The target is a DUF3108 domain-containing protein from a Marinimicrobia bacterium.

Target sequence: MGRLFLTFITSIFLIGQNYNVNVYGISVANANLVMDSATVQLNYKTEGIANVIWPAKNAYSTWFDTTHFAFNKFTKKIKQGPLNQSITIKMEDGMLEYKKSSKKRAKSTHNLFSLMARLRSDSALDLDTKWLEFDHEGVLYNSRFLLAGQDTLSLNGRQIPCNHFRMDIRRSSDESPFYDETDRLMRYAVNENTVRQIWVEQNGIRRIIQANIIANGFPFEIVIQND

Starting nanobody sequence: QVQLVESVGGLVQPGDSLRLSCAASGPILSLFNLAWFRQVPGKEREFVSHIENKEFPEYADSVEGRFTISRDSAKRTVYLQMNTLAPEDTAAYYCAAQFFFAVVSVKENNYASWGQGTLVTVSS

In silico complex, binder last:
Amino acid sequence: MGRLFLTFITSIFLIGQNYNVNVYGISVANANLVMDSATVQLNYKTEGIANVIWPAKNAYSTWFDTTHFAFNKFTKKIKQGPLNQSITIKMEDGMLEYKKSSKKRAKSTHNLFSLMARLRSDSALDLDTKWLEFDHEGVLYNSRFLLAGQDTLSLNGRQIPCNHFRMDIRRSSDESPFYDETDRLMRYAVNENTVRQIWVEQNGIRRIIQANIIANGFPFEIVIQND
Amino acid sequence: QVQLVESVGGLVQPGDSLRLSCAASGPILSLFNLAWFRQVPGKEREFVSHIENKEFPEYADSVEGRFTISRDSAKRTVYLQMNTLAPEDTAAYYCAAQFFFAVVSVKENNYASWGQGTLVTVSS
Repeated sequence: MGRLFLTFITSIFLIGQNYNVNVYGISVANANLVMDSATVQLNYKTEGIANVIWPAKNAYSTWFDTTHFAFNKFTKKIKQGPLNQSITIKMEDGMLEYKKSSKKRAKSTHNLFSLMARLRSDSALDLDTKWLEFDHEGVLYNSRFLLAGQDTLSLNGRQIPCNHFRMDIRRSSDESPFYDETDRLMRYAVNENTVRQIWVEQNGIRRIIQANIIANGFPFEIVIQND
Repeated sequence: QVQLVESVGGLVQPGDSLRLSCAASGPILSLFNLAWFRQVPGKEREFVSHIENKEFPEYADSVEGRFTISRDSAKRTVYLQMNTLAPEDTAAYYCAAQFFFAVVSVKENNYASWGQGTLVTVSS
């Protein structure tokens, strides 16, 4: 194995982080998250018995500015069941656009994924208790991260000091979404009744190490794999 | 594979009530949303009601306020309470199961498993 081999594996992980998604102790999916300074990509694929019953592949990409984390573009590609969906939403000069529809937004408007990028970028104190506006697929929300404490998590025998966040989301507009038929997971993610706990590495590249999400009574446990 | 078996339906009069049940079994049943559809002979199946885990029931406009869906996870059963029945409610009623993170849709092709159906007849 040697330190050279470990360094090579670490370089591969700078391309992305892998996660296992569990519900009721059952592994239902794998996810891959790639964050750089101006983009977030999340890929999700069902696994095990869940993949036999209902194969699903979801890909989400966000481009954002590095100053205010205002998103410029969001794409999603969904392949599951009869749905084969490709969505592009653009934000330019305060105009959010999808096909022939448009909506006005503040120029500094986030989306869900550019908010996730702030977990890596901002200090825990700067995030704590601050309400931030985001758009999700044509609907406005307010969100805040709450610093609940600090925990040390064990990952493959290594102790990783983490900030433990809760994330609150409240819908802030009566607008209809741009489209009705789409993936359920992101609708769960933005629902105000969802309970969200996120553990973020204190040092290094500040990875999300674990997320525990209770959505519609389903307890998701999302844990980083390898390193 | 989830297996679904509806209770026996019936012949009732307008204004009557009827409760349908559907016994569900199979691997990872706790990861399924459950629903009721109905079909008038010669027509496509139409959505009636959907229930996720314990909450967030949804109803077709034609039955909202009259029908109630509920779920008993301990008994692995979903129920459809049908009140104030009218001749237009005459149909074969089907129980259906959808994997919990399937797309947000009540279209029948987003449901992985189906019961055999049970006939409800409302006559004058």

All structures and outcomes described here are model predictions, untested by experiment.

## Variant 1: F32→I and N109→D

With F32→I in CDR1 and N109→D in CDR3, the nanobody ranks far lower than the starting design, our baseline. F32 originally rests against target I53, and N109 against target P82. The variant cannot be placed reliably on the target, and either the lost ring or the added charge could be responsible.

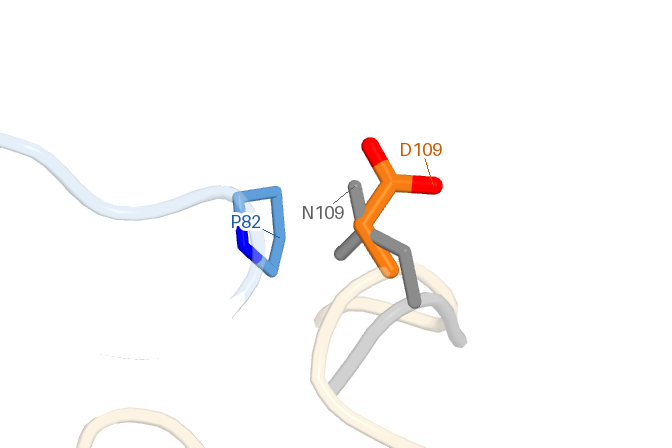
N109→D is shown beside target P82, with the old side chain gray, the new one orange and the target blue. Only one of the repeated predictions is pictured each time, with dashes for its possible hydrogen bonds; the description keeps to bonds found in a majority of the models.

## Variant 2: F32→Y and F100→L

Pairing F32→Y with F100→L in CDR3 is computed to be unfavorable. Y32 still meets target I53. L100 packs against target Y188, F218 and F220, but lacks F100's contact with target V23 and its backbone hydrogen bond to Y188. Leucine may fill this aromatic patch less well, although the tyrosine could also contribute.

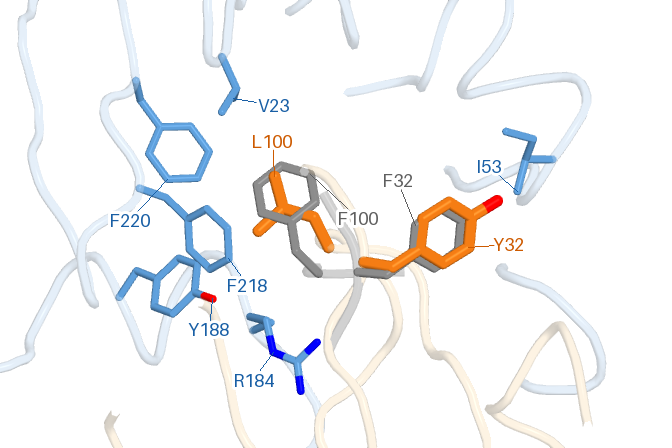
F100→L and F32→Y appear with target V23, I53, R184, Y188, F218 and F220.

## Variant 3: S105→G and N109→E

The CDR3 edits S105→G and N109→E are predicted to be harmless but bring no gain, so the baseline stays. Glycine gives up serine's hydrogen bond to target E181, while E109 keeps the contact with target P82. That hydrogen bond therefore looks dispensable.

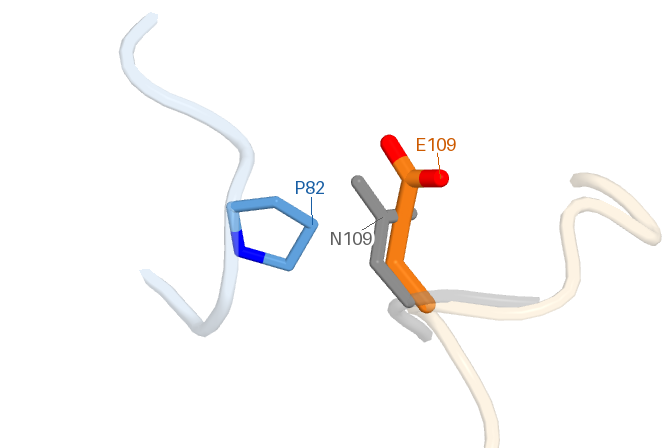
N109→E is drawn next to target P82.

## Variant 4: F56→V

F56→V in CDR2 leaves the ranking about level and is not kept. Valine loses the ring's contact with target N216, but binder K54 and E55 gain backbone hydrogen bonds to that residue, which may compensate.

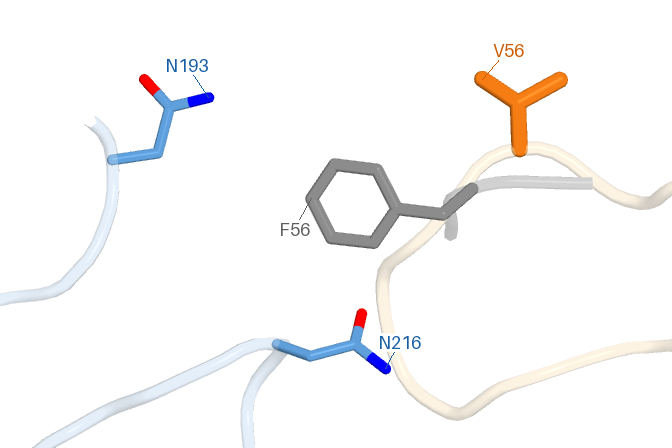
F56→V is shown with target N193 and N216.

## Variant 5: F99→Y and A112→F

Together, F99→Y and A112→F in CDR3 make a much poorer predicted binder. In the baseline, F99 lies against target A50 and W54, and A112 only grazes W54. No dependable complex emerges for the variant. A hydroxyl on this nonpolar surface or crowding from the added ring could each explain that.

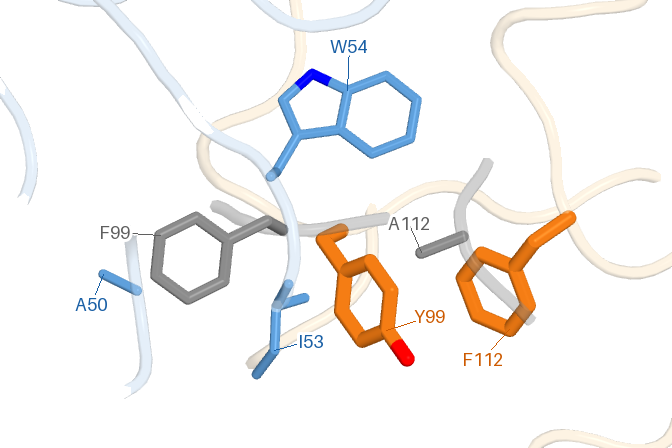
F99→Y and A112→F appear with target A50, I53 and W54.

## Variant 6: F100→Y and N109→V

Combining F100→Y with N109→V is predicted to be very harmful, leaving the binding geometry uncertain. F100 normally nestles among target V23, F218 and F220, where a hydroxyl might be buried without a partner. However, the edit at binder position 109, beside target P82, cannot be excluded as the cause.

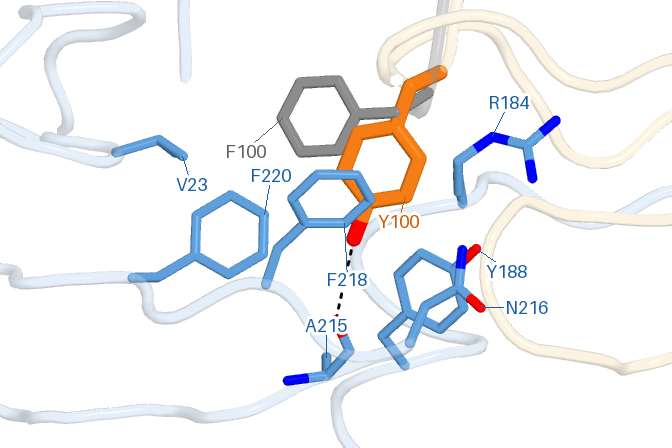
F100→Y is shown among target residues including V23, Y188, F218 and F220.

## Variant 7: F99→I

On its own, F99→I ranks far lower. The ring that covers target A50 and W54 is gone, and no convincing arrangement replaces the old one. Isoleucine is also hydrophobic, so this site probably depends on phenylalanine's flat shape and reach as well.

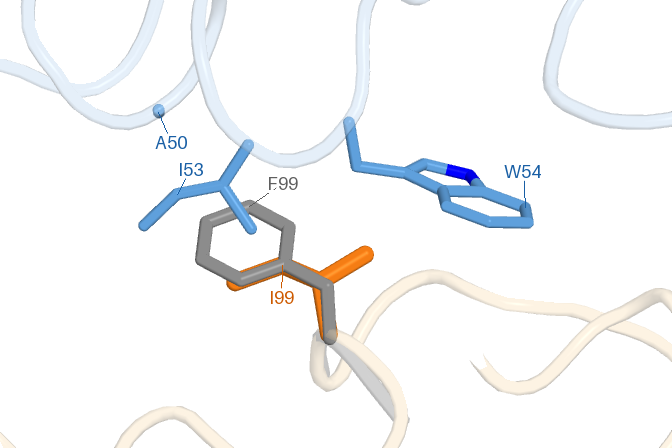
F99→I is overlaid on the baseline pose, with target A50, I53 and W54.

## Variant 8: V103→I

The variant carrying V103→I in CDR3 is expected to be a stronger binder and becomes the baseline. Like valine, isoleucine touches target Q80 and L83 and makes a backbone hydrogen bond to Q80. Its extra carbon may fit more snugly, but the contacts do not explain the gain: its links to target T182 and R184 drop out, as do those from binder S105 and K107 to target E181.

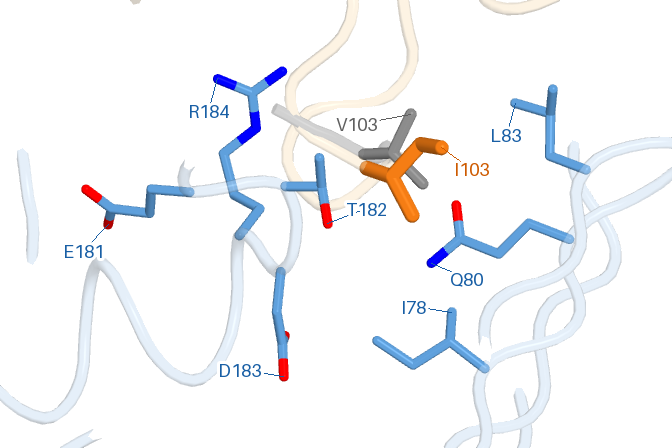
V103→I is drawn among target residues including Q80, L83, T182 and R184.

## Variant 9: E52→P and A102→L

Adding E52→P in CDR2 and A102→L in CDR3 is computed to be highly unfavorable, with no trustworthy placement. In the baseline, E52 forms salt bridges with target R184 and R187 and hydrogen bonds with target Y188 and N216, which proline's side chain cannot do. A102 tucks against target W54 while its backbone bonds to R184, so leucine may be too bulky. Either edit could suffice.

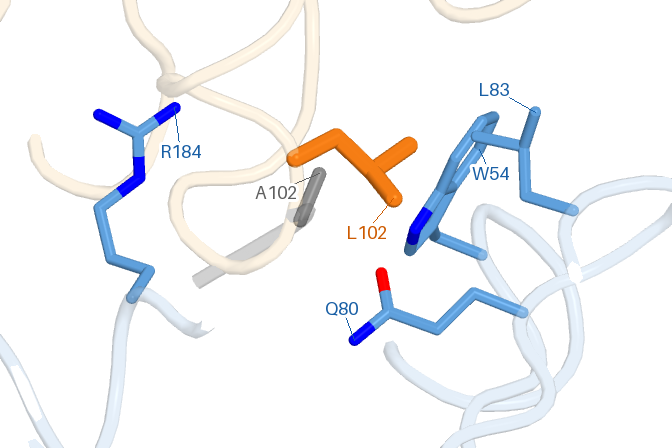
A102→L is overlaid on the baseline pose, with target W54, Q80, L83 and R184.

## Variant 10: S30→N

S30→N in CDR1 is computed to be neutral and is not adopted. Asparagine leans on target Y24 just as serine does. Elsewhere, binder E52 loses its hydrogen bond to target Y188 at no apparent cost.

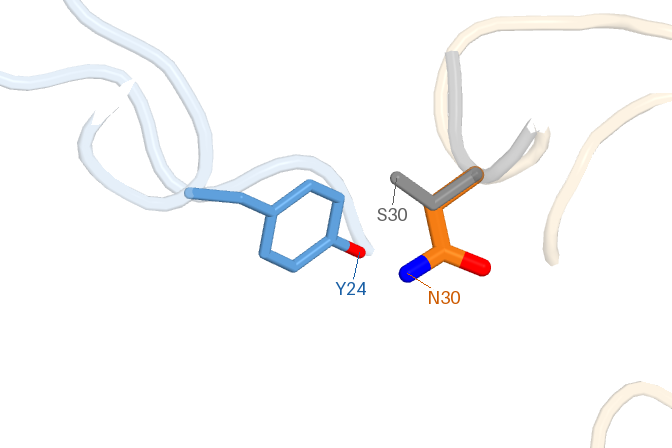
S30→N appears beside target Y24.

## Variant 11: L31→T

After L31→T in CDR1, the nanobody is expected to be a far weaker binder. Leucine sits against target V23 and Y24, and the shorter, more polar threonine probably cannot maintain that hydrophobic contact. The variant's position is too uncertain to confirm this.

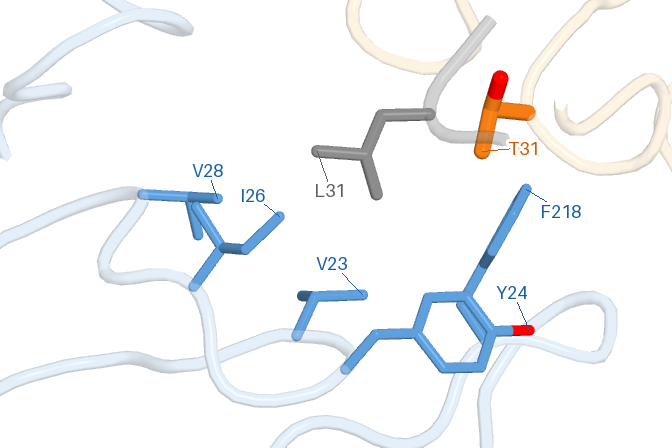
L31→T is shown with target V23, Y24, I26, V28 and F218.

## Variant 12: Q98→L

The CDR3 edit Q98→L is predicted to be severely harmful, and no reliable complex results. Glutamine hydrogen-bonds to target R184, whereas leucine's side chain cannot. A purely nonpolar group may be poorly suited to this spot beside a charged residue.

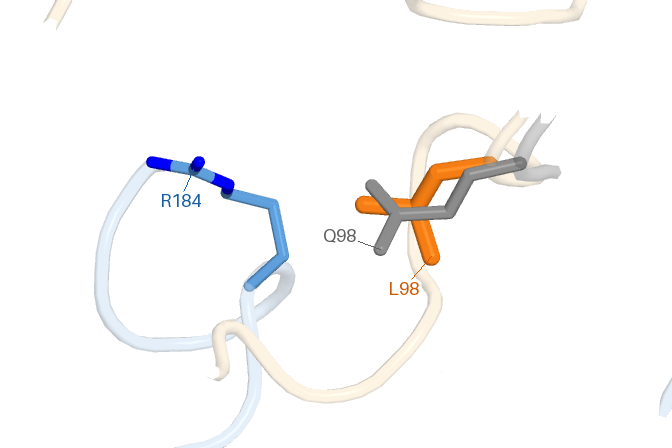
Q98→L is drawn next to target R184.

## Variant 13: F101→L

F101→L in CDR3 yields a better predicted binder and joins V103→I in the baseline. Phenylalanine contacts target Y44 and L185, while leucine keeps Y44 and reaches target Y188 and F220. The smaller, more flexible side chain may settle more easily among these rings.

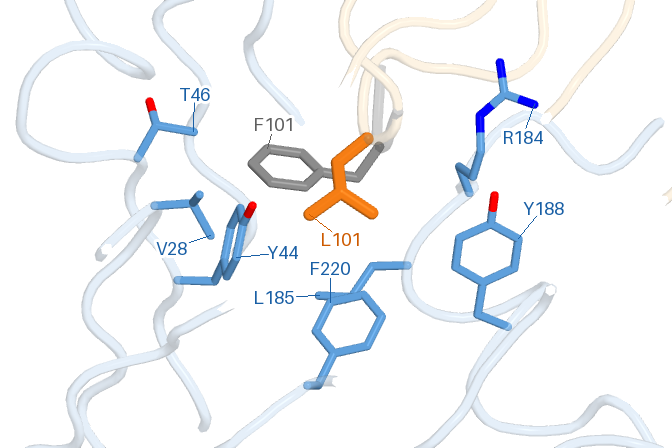
F101→L appears among target residues including Y44, L185, Y188 and F220.

## Variant 14: Q98→R and N110→Y

With Q98→R and N110→Y in CDR3, the design ranks lower. R98 loses glutamine's hydrogen bond to target R184 and finds no stable partner, while binder position 110 shifts from target W54 to P82 and L83. Binder E52 and F100 also lose their bonds to R184. Disruption around that arginine may explain the decline, but neither edit is isolated.

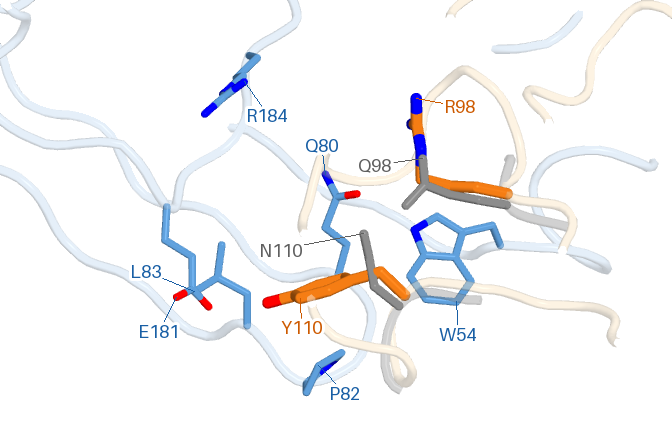
N110→Y and Q98→R are shown with target residues including W54, P82, L83 and R184.

## Variant 15: S30→I

S30→I ranks about the same as the baseline, which stays in place. Isoleucine retains the contact with target Y24. Since serine, asparagine and isoleucine all serve, this contact seems largely indifferent to polarity.

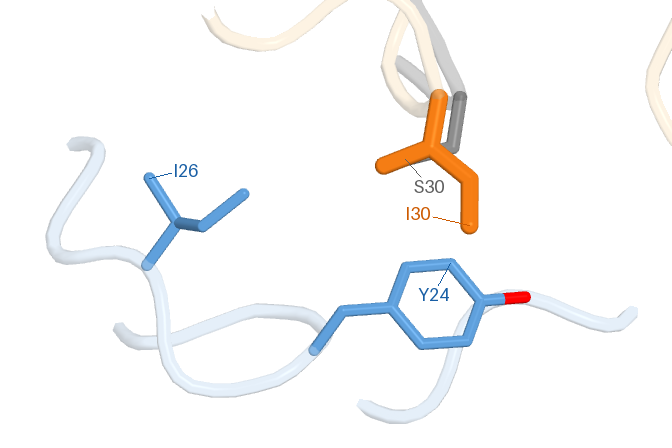
S30→I is drawn with target Y24 and I26.

## Variant 16: Q98→R and S105→P

Q98→R combined with S105→P is computed to be strongly unfavorable, and its placement is unresolved. In the baseline, Q98 bonds to target R184 and S105 has no consistent partner. Arginine could repel R184, and proline could distort CDR3 even from a position that makes little contact.

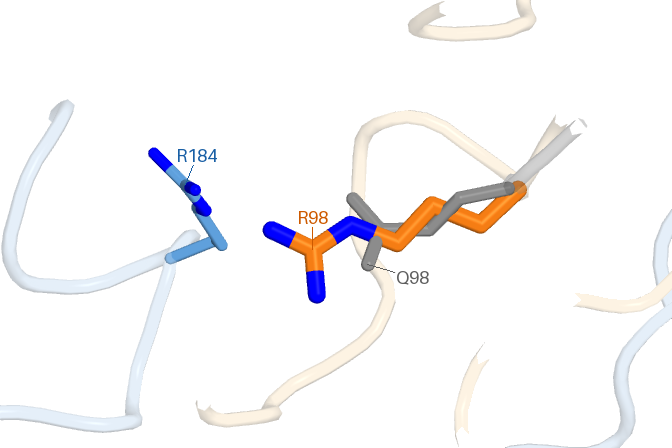
Q98→R appears beside target R184.

## Variant 17: Q98→R and A112→V

Q98→R together with A112→V is predicted to be helpful, and both are kept. Valine packs against target W54, which alanine only brushes. R98 trades the hydrogen bond to target R184 for a close approach of like charges, and binder F100 and I103 lose backbone bonds to target R184 and Q80, respectively.

Meanwhile, binder N33 gains contact with target F218, and binder N53 and framework K75 hydrogen-bond to the target's G217 backbone and Y24, respectively. These additions and the valine packing may outweigh the repulsion, but neither edit can be credited alone.

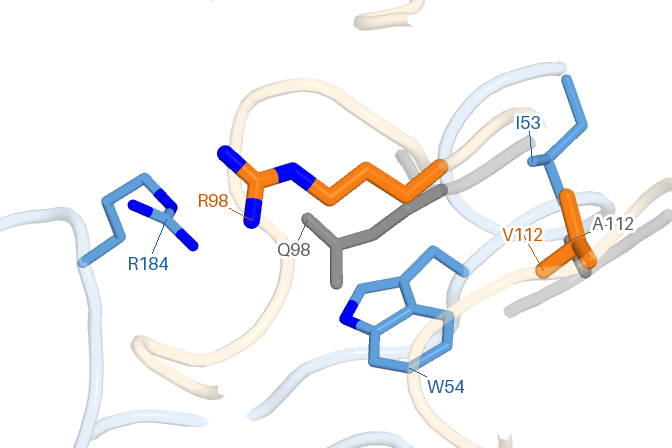
A112→V and Q98→R are shown with target I53, W54 and R184.

## The final design and what the target wants

The best design carries Q98→R, F101→L, V103→I and A112→V. It ranks far higher than the start, with a confidently predicted interface.

Final sequence: QVQLVESVGGLVQPGDSLRLSCAASGPILSLFNLAWFRQVPGKEREFVSHIENKEFPEYADSVEGRFTISRDSAKRTVYLQMNTLAPEDTAAYYCAARFFLAIVSVKENNYVSWGQGTLVTVSS

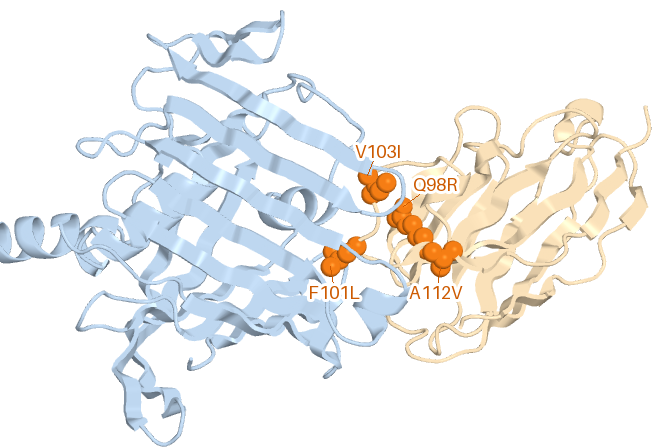
The whole complex shows the target in pale blue, the binder in pale orange and the edited side chains as orange spheres.

The predictions favor closely fitted hydrophobic side chains in CDR1 and CDR3. These are binder L31 against target V23 and Y24, binder F99 against target A50, I53 and W54, and probably binder F100 against target V23, F218 and F220. The preferred size depends on the site: leucine outranks phenylalanine at binder position 101, while isoleucine outranks valine at 103.

Around target R184, the favored designs keep a salt bridge from binder E52 and backbone hydrogen bonding from CDR3. Binder position 98 suits glutamine, with arginine favored only alongside V112 among the pairings tried. Binder positions 30 and 56 tolerate the edits tested, as do 105 and 109 when changed together to glycine and glutamate.

The predictions argue most directly against L31→T, Q98→L and F99→I. They also disfavor proline at binder positions 52 and 105 and tyrosine at 99 and 100, though that evidence comes only from paired edits.